User: What surface does this minibinder cover on NrdI from Wigglesworthia glossinidia brevipalpis?

Target: MSVLVYFSSSSENTHRFVKKLCIPAKRIPLIDKKEFQIKSPYILVIPSYNNGILDTAVPHQVTNFLNTLHNKFFLKGVIGSGNKNFGVNFCIAGNIISKKYKVPLLYKFELLGTNKDVINVKNGINKFWKKLNLEKKNQNA

Starting binder: SPTTEAERKRQRDFIRSAHKLNLGDKGTEEDLQELLSLVDKYAGLPPEEAMDKVIEYFEKMKKEKLQ

Co-folded model of the target and the binder:
């Protein structure tokens, strides 16, 4: 069962992209004093912040979300958004999460994304889950 | 579907890592063995449900140890 979890700032750019995918998704709250837990495998969609400066490139809401054991255990992949004006730091938050949690960085897109990005992400997500399900069956056989 | 041996190995590896990182000096070997025993206890459940139960127990243990 495929679930998307995403963070989007008050600009709503990532939110608008995720809505175009028409895939079940859960949004990480901007302000959260309650535990937000995902109890099934999911893909994370996140933007990069602060011109891609490493210490602050990942939104703190995402960092806090991933400190929860459920959310850490069930993370299977990450999709990054960014601003190409960041140069080499384009989508750096996605790279940071991919490296730290040892999950693939599945796709990068700029800001709101294009219609081609939407198509590519939908197809890529489907292929990714099919691949994981086949690997799961082979290990279980 | 019950958990497989491969999935139980992944669950145990995650628990060992989480015990060390989250409890540090306050995590005892007895605590670790208790958590690992839950993997076997819940092996008859689907893997997602089994791990939910183990993590819920671990979070309770963490709160008690780190007060």
């Amino acid at each position: 069962m495929s679930v998307l979890v995403y963070f989007s700032s008050s600009s709503e750019n990532t939110h608008r992209f995720v809505k175009k995918l028409c895939i079940p998704a859960k949004r990480i709250p901007l302000i959260d004093k309650k535990e937000f837990q995902i109890k099934s495998p999911y893909i994370l969609v996140i933007p990069s912040y602060n011109n891609g400066i490493l210490d602050t490139a990942v939104p703190h809401q995402v960092t806090n979300f991933l400190n929860t054991l459920h959310n850490k255990f069930f993370l299977k992949g990450v999709i990054g958004s960014g601003n190409k004006n960041f140069g080499v730091n384009f989508c750096i938050a996605g790279n940071i999460i991919s490296k730290k949690y040892k999950v693939p960085l599945l796709y990068k897109f700029e800001l709101l994304g294009t219609n081609k990005d939407v198509i590519n992400v939908k197809n890529g997500i489907n292929k990714f889950w099919k691949k994981l399900n086949l690997e799961k069956k082979n290990q279980n056989a | 579907s019950p958990t497989t041996e491969a999935e139980r190995k992944r669950q145990r590896d995650f628990i060992r890592s989480a015990h060390k990182l989250n409890l540090g000096d306050k995590g005892t070997e007895e605590d670790l063995q208790e958590l690992l025993s839950l993997v076997d206890k819940y092996a008859g459940l689907p893997p997602e449900e089994a791990m939910d139960k183990v993590i819920e127990y671990f979070e309770k243990m963490k709160k008690e140890k780190l007060q």

Model: The 67-residue binder lays its first and third helices over a mostly helical patch formed by the target's L69, H70, F73 and F74. Around it lie the target lysines K39, K72, K76 and K136, giving a largely hydrophobic centre a positively charged rim. All structures and binding outcomes here are computed rather than measured.

User: What does L21E do in the binder's first helix?

Model: Predicted affinity increases sharply. The leucine only grazes target K72, whereas glutamate forms a salt bridge with it, so an acid appears to suit this part of the rim much better. The L21E variant becomes the parent sequence, on which further edits are made and against which they are judged.

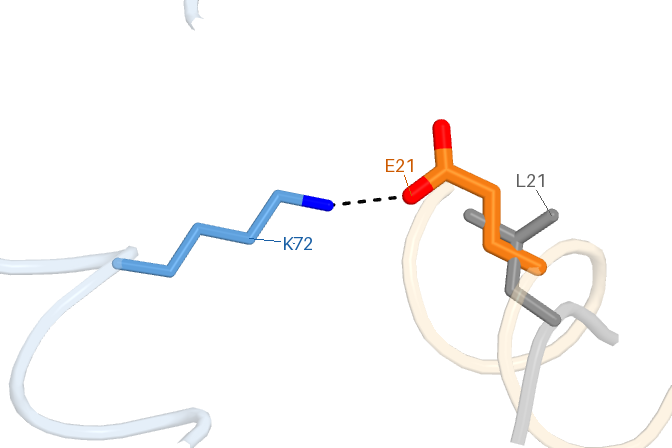
L21E beside target K72, with the old side chain in gray, the new one in orange and the target residue in blue. Each close-up shows one of several predicted models, with close polar atoms joined by dashes; a bond that most other predictions lack is treated as absent in the text.

User: What about F58M, in the third helix?

Model: It decreases predicted affinity, and the parent sequence stays as it is. Both side chains rest against target L69. Elsewhere, binder A18 gains contact with L69, while binder A6 and E48 lose their packing on target Q139 and P41, respectively. These small shifts offer no clear explanation.

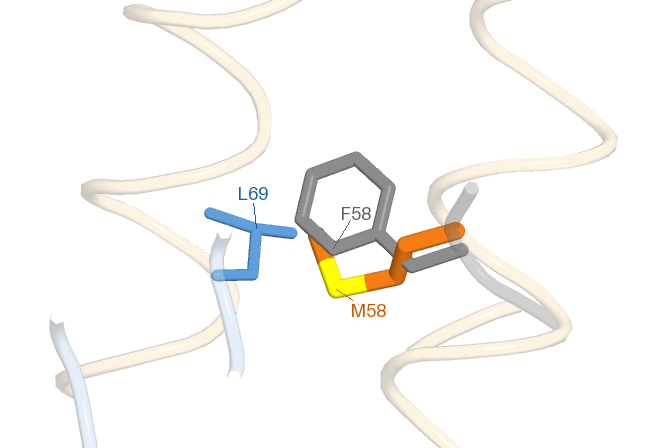
F58M with target L69.

User: And reversing a charge in the first helix with R10E?

Model: Predicted affinity decreases steeply, so this variant is set aside. In the parent sequence, binder R10 sits near the like charge of target K76, and an acid might seem a natural partner. Yet the variant cannot be placed reliably on the target, leaving no trustworthy contacts to explain the loss.

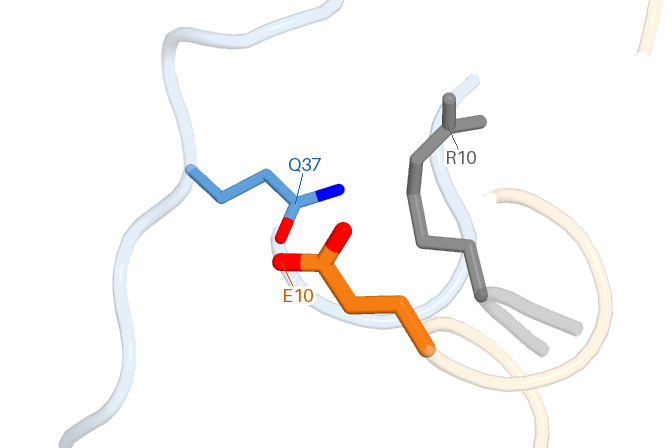
R10E with target Q37, the old binder overlaid on the new pose.

User: How does E59W fare in the third helix?

Model: There is a large decrease in predicted affinity, and E59 stays. That glutamate lies against target L69, while the tryptophan variant has no dependable binding position. The bulky ring may be hard to accommodate, even beside a hydrophobic residue.

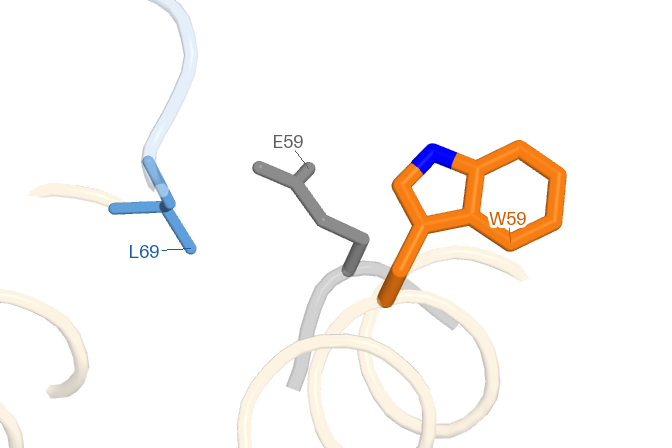
E59W with target L69.

User: What happens with D52T/E56Q, on the same helix?

Model: The pair decreases predicted affinity and is not kept. Binder D52 and E56 both form salt bridges with target K39, and D52 also packs against it and hydrogen-bonds to target H70. T52 retains only the packing, and Q56 just brushes K39 and H70. Losing the polar interactions probably matters, though neither edit can be blamed separately.

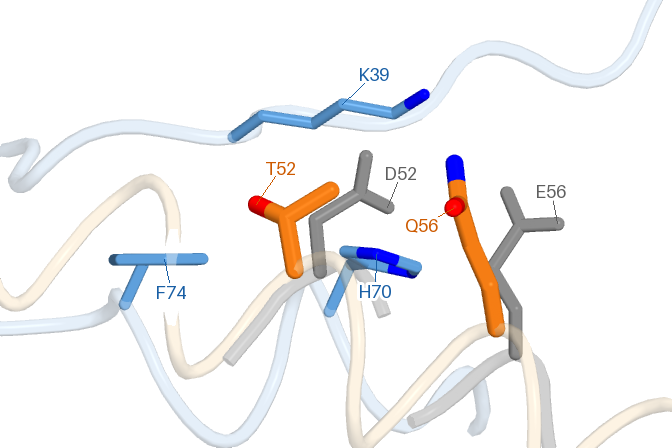
D52T/E56Q with target K39, H70 and F74.

User: What does M51L do nearby?

Model: Predicted affinity decreases greatly, so methionine remains. Binder M51 sits against target F73 in the hydrophobic centre, but with leucine the binder's placement is uncertain. Both residues are nonpolar, which suggests that methionine's reach and flexible, unbranched shape count here.

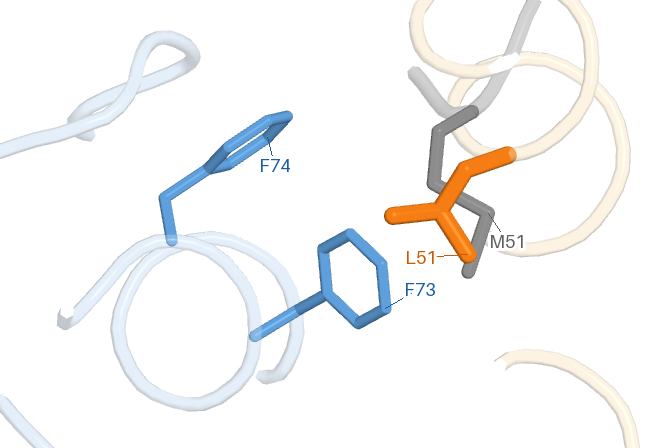
M51L with target F73 and F74.

User: And I55H, a turn further along?

Model: This variant shows a steep decrease in predicted affinity and is dropped. Binder I55 nestles against target L69 and H70, and no reliable arrangement emerges with histidine. A flat, polar ring is plausibly a poor substitute for a branched hydrocarbon on this surface.

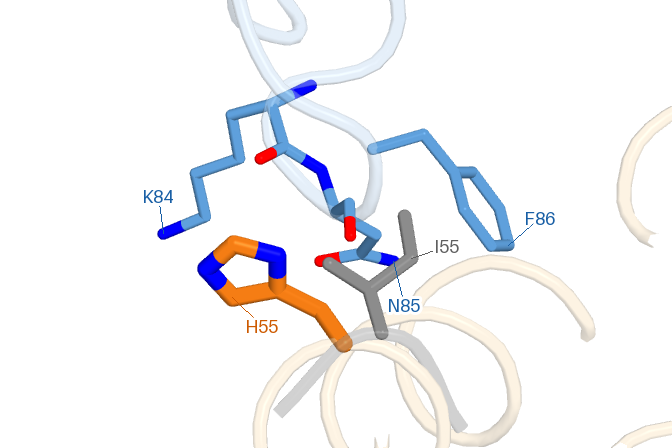
I55H with target K84, N85 and F86, the old binder overlaid on the new pose.

User: Back in the first helix, what comes of F14L?

Model: Predicted affinity decreases, and F14 is retained. Its ring spans target L69, K72 and F73, whereas leucine reaches only K72 and F73. The binder also shifts. Its D13 gains a salt bridge with target K102 and its R10 a hydrogen bond to the backbone of target L75, but its K9 approaches the like charge of K102, and packing on target K39, P41 and Q139 is lost. The larger ring seems to help seat the whole binder.

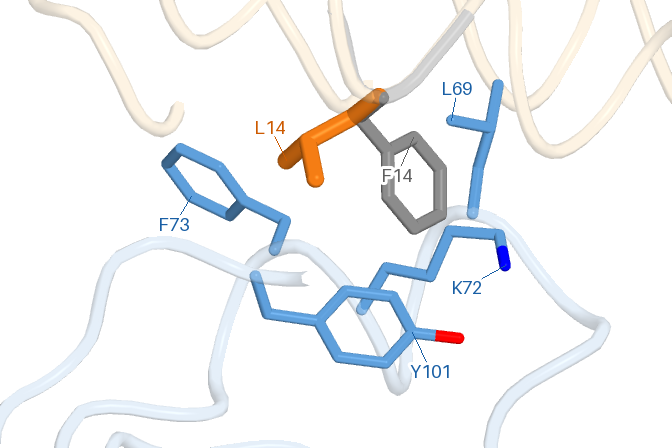
F14L with target L69, K72, F73 and Y101, the old binder overlaid on the new pose.

User: What about R10E/E56N, which changes both helices?

Model: Together they decrease predicted affinity sharply, leaving the parent sequence unchanged. The edits remove the binder's positive charge near target K76 and its E56 salt bridge to target K39, but the new contacts are too uncertain to read. R10E alone also brings a large loss, so this says little about E56N.

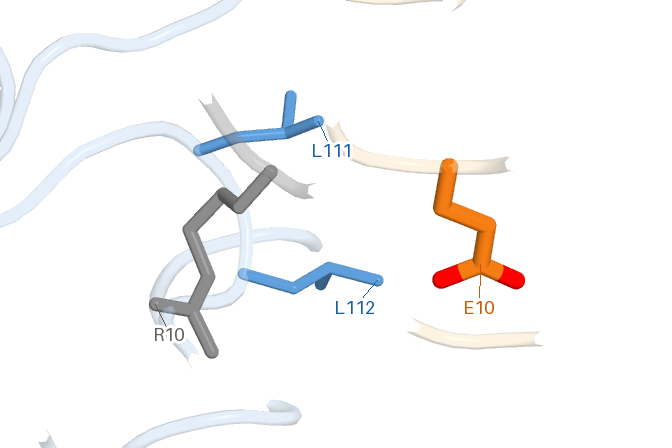
R10E in the R10E/E56N variant with target L111 and L112, the old binder overlaid on the new pose.

User: How does A6H/E48L turn out?

Model: Predicted affinity decreases by a wide margin, and neither edit is adopted. Binder A6, in the first helix, touches target Q139, while E48, in the third, fits against target S40, P41 and F74. The variant has no well-defined position on the target. Added bulk at position 6, loss of the acid at 48, or both could be responsible.

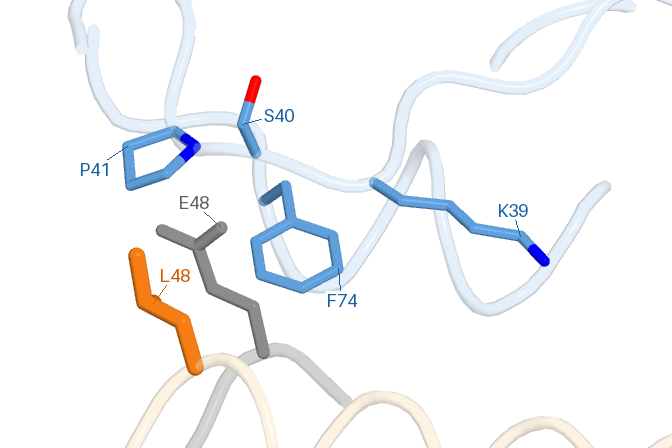
E48L in the A6H/E48L variant with target K39, S40, P41 and F74.

User: And M51W/I55N?

Model: A large decrease in predicted affinity follows, so the parent sequence keeps both residues. Binder M51 and I55 cover target F73, L69 and H70 between them, and their replacements yield no credible binding arrangement. Enlarging one and making the other polar probably disrupts the central packing. That fits the single edits at these positions, though the share of each is unknown.

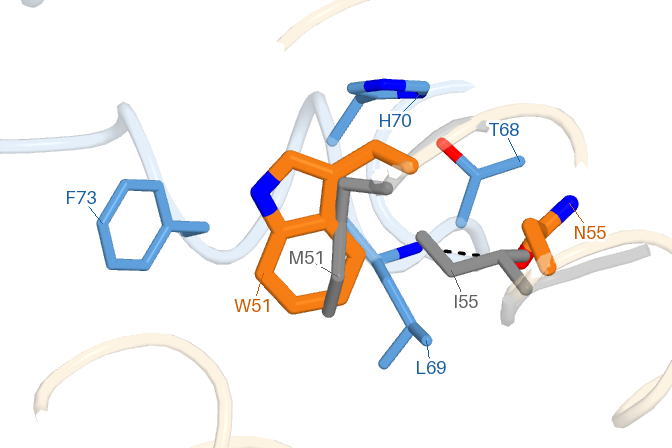
M51W/I55N with target T68, L69, H70 and F73, the old binder overlaid on the new pose.

User: What if position 10 is made neutral with R10L?

Model: Predicted affinity decreases, and the edit is not carried forward. Leucine removes the like charge near target K76 but makes only glancing contact with target F73. Binder T4 gains a hydrogen bond to target Q139, and binder E7 a salt bridge with target K136. These contacts do not account for the loss, but simply removing the positive charge is apparently not enough.

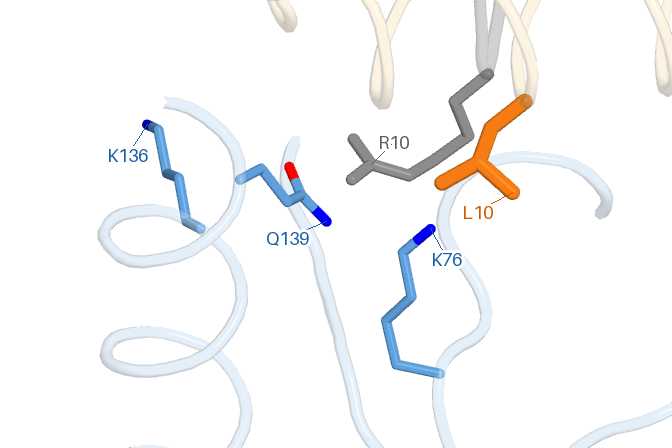
R10L with target K76, K136 and Q139.

User: What does A6E do?

Model: Predicted affinity is essentially unchanged, so the parent sequence still carries only L21E. Alanine packs against target Q139, which glutamate merely skims. Binder S1 gains a hydrogen bond to target N140 and binder E48 a salt bridge with target K136, while binder R10 is no longer close to target K76 and binder D52 stops packing on target K39. The gains and losses may cancel.

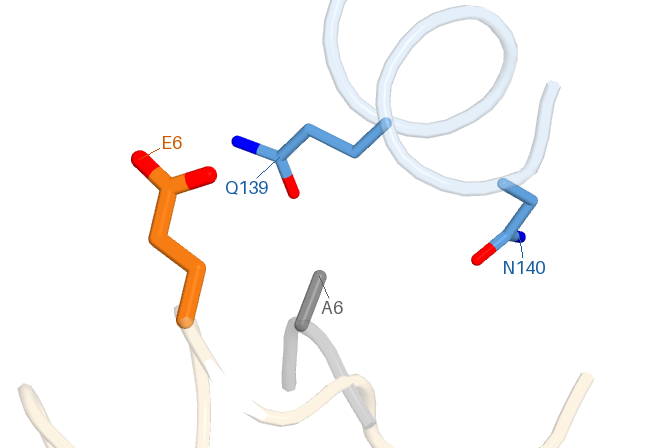
A6E with target Q139 and N140.

User: What happens when R10E/F58M are combined?

Model: Predicted affinity increases, although each edit alone decreases it. Where binder R10 faced a like charge, E10 now forms salt bridges with target K76 and K136 and lies against target F73. Binder M58 keeps the contact with target L69, and binder E7 gains packing on K136. Perhaps the flexible methionine lets the binder settle where the acid can reach the lysines, but the contacts do not establish that. The parent sequence becomes R10E/L21E/F58M.

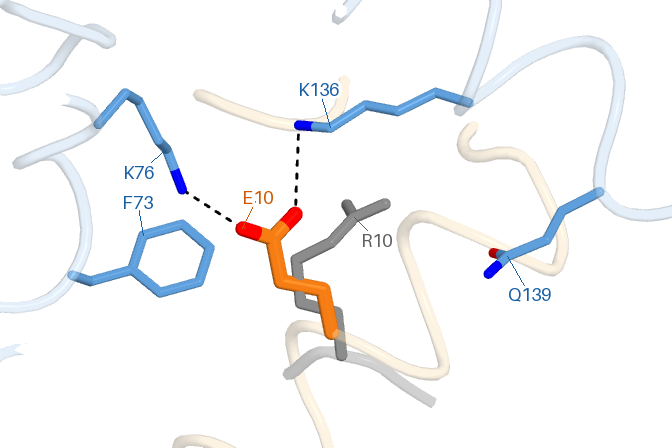
R10E in the R10E/F58M variant with target F73, K76, K136 and Q139.

User: And E56N on that parent sequence?

Model: It increases predicted affinity and is kept. In this background binder E56 only grazes target K39, with no salt bridge, and asparagine lightly touches target H70 instead. Giving up the charge therefore probably costs little, though such faint contacts do not explain the gain.

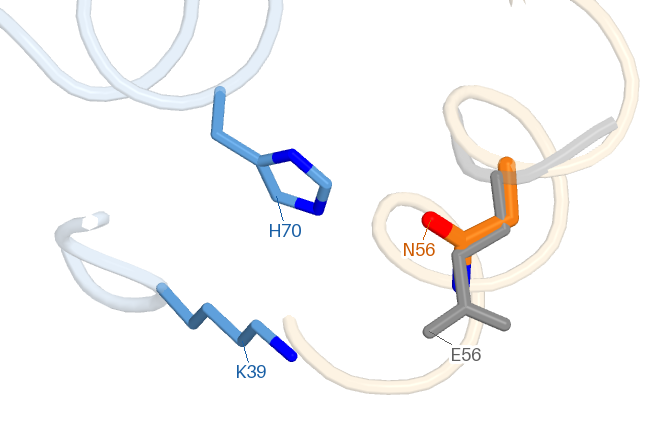
E56N with target K39 and H70.

User: Which design ranks highest overall, and what does this target want from a binder?

Model: The best is R10E/L21E/E56N/F58M, with a confidently modelled interface and predicted affinity far above that of the start.

Its sequence: SPTTEAERKEQRDFIRSAHKENLGDKGTEEDLQELLSLVDKYAGLPPEEAMDKVINYMEKMKKEKLQ

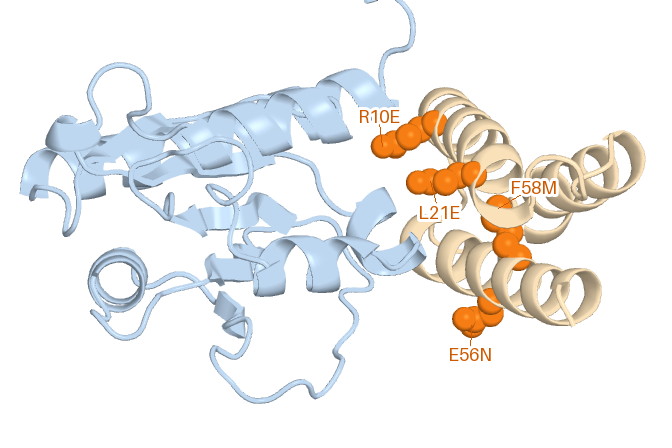
The whole final complex, with the target in pale blue, the binder in pale orange and the side chains that differ from the start as orange spheres.

The predictions favor a closely fitted hydrophobic centre over target L69, H70 and F73. On the binder, that means an aromatic F14, a flexible M51 and a branched, nonpolar I55. Shape appears to matter, since even leucine decreases predicted affinity at positions 14 and 51.

Around that centre, they favor acids that reach the target's lysines: binder E21 for K72, D52 for K39 and E10 for K76. E10 helps only in company with M58, so those edits belong together. Binder E48 is worth retaining against target S40, P41 and F74, although it and D52 are changed only in double edits. At the edge, position 6 accepts alanine or glutamate, and neutral asparagine is preferred at 56 once E10 and M58 are present.

The predictions argue against polar residues at binder position 55, tryptophan at 59, leucine at 10, and removing the acids at 52 and 56 together. They also caution against judging an edit in just one background, because edits that are unfavorable separately can be favorable as a pair.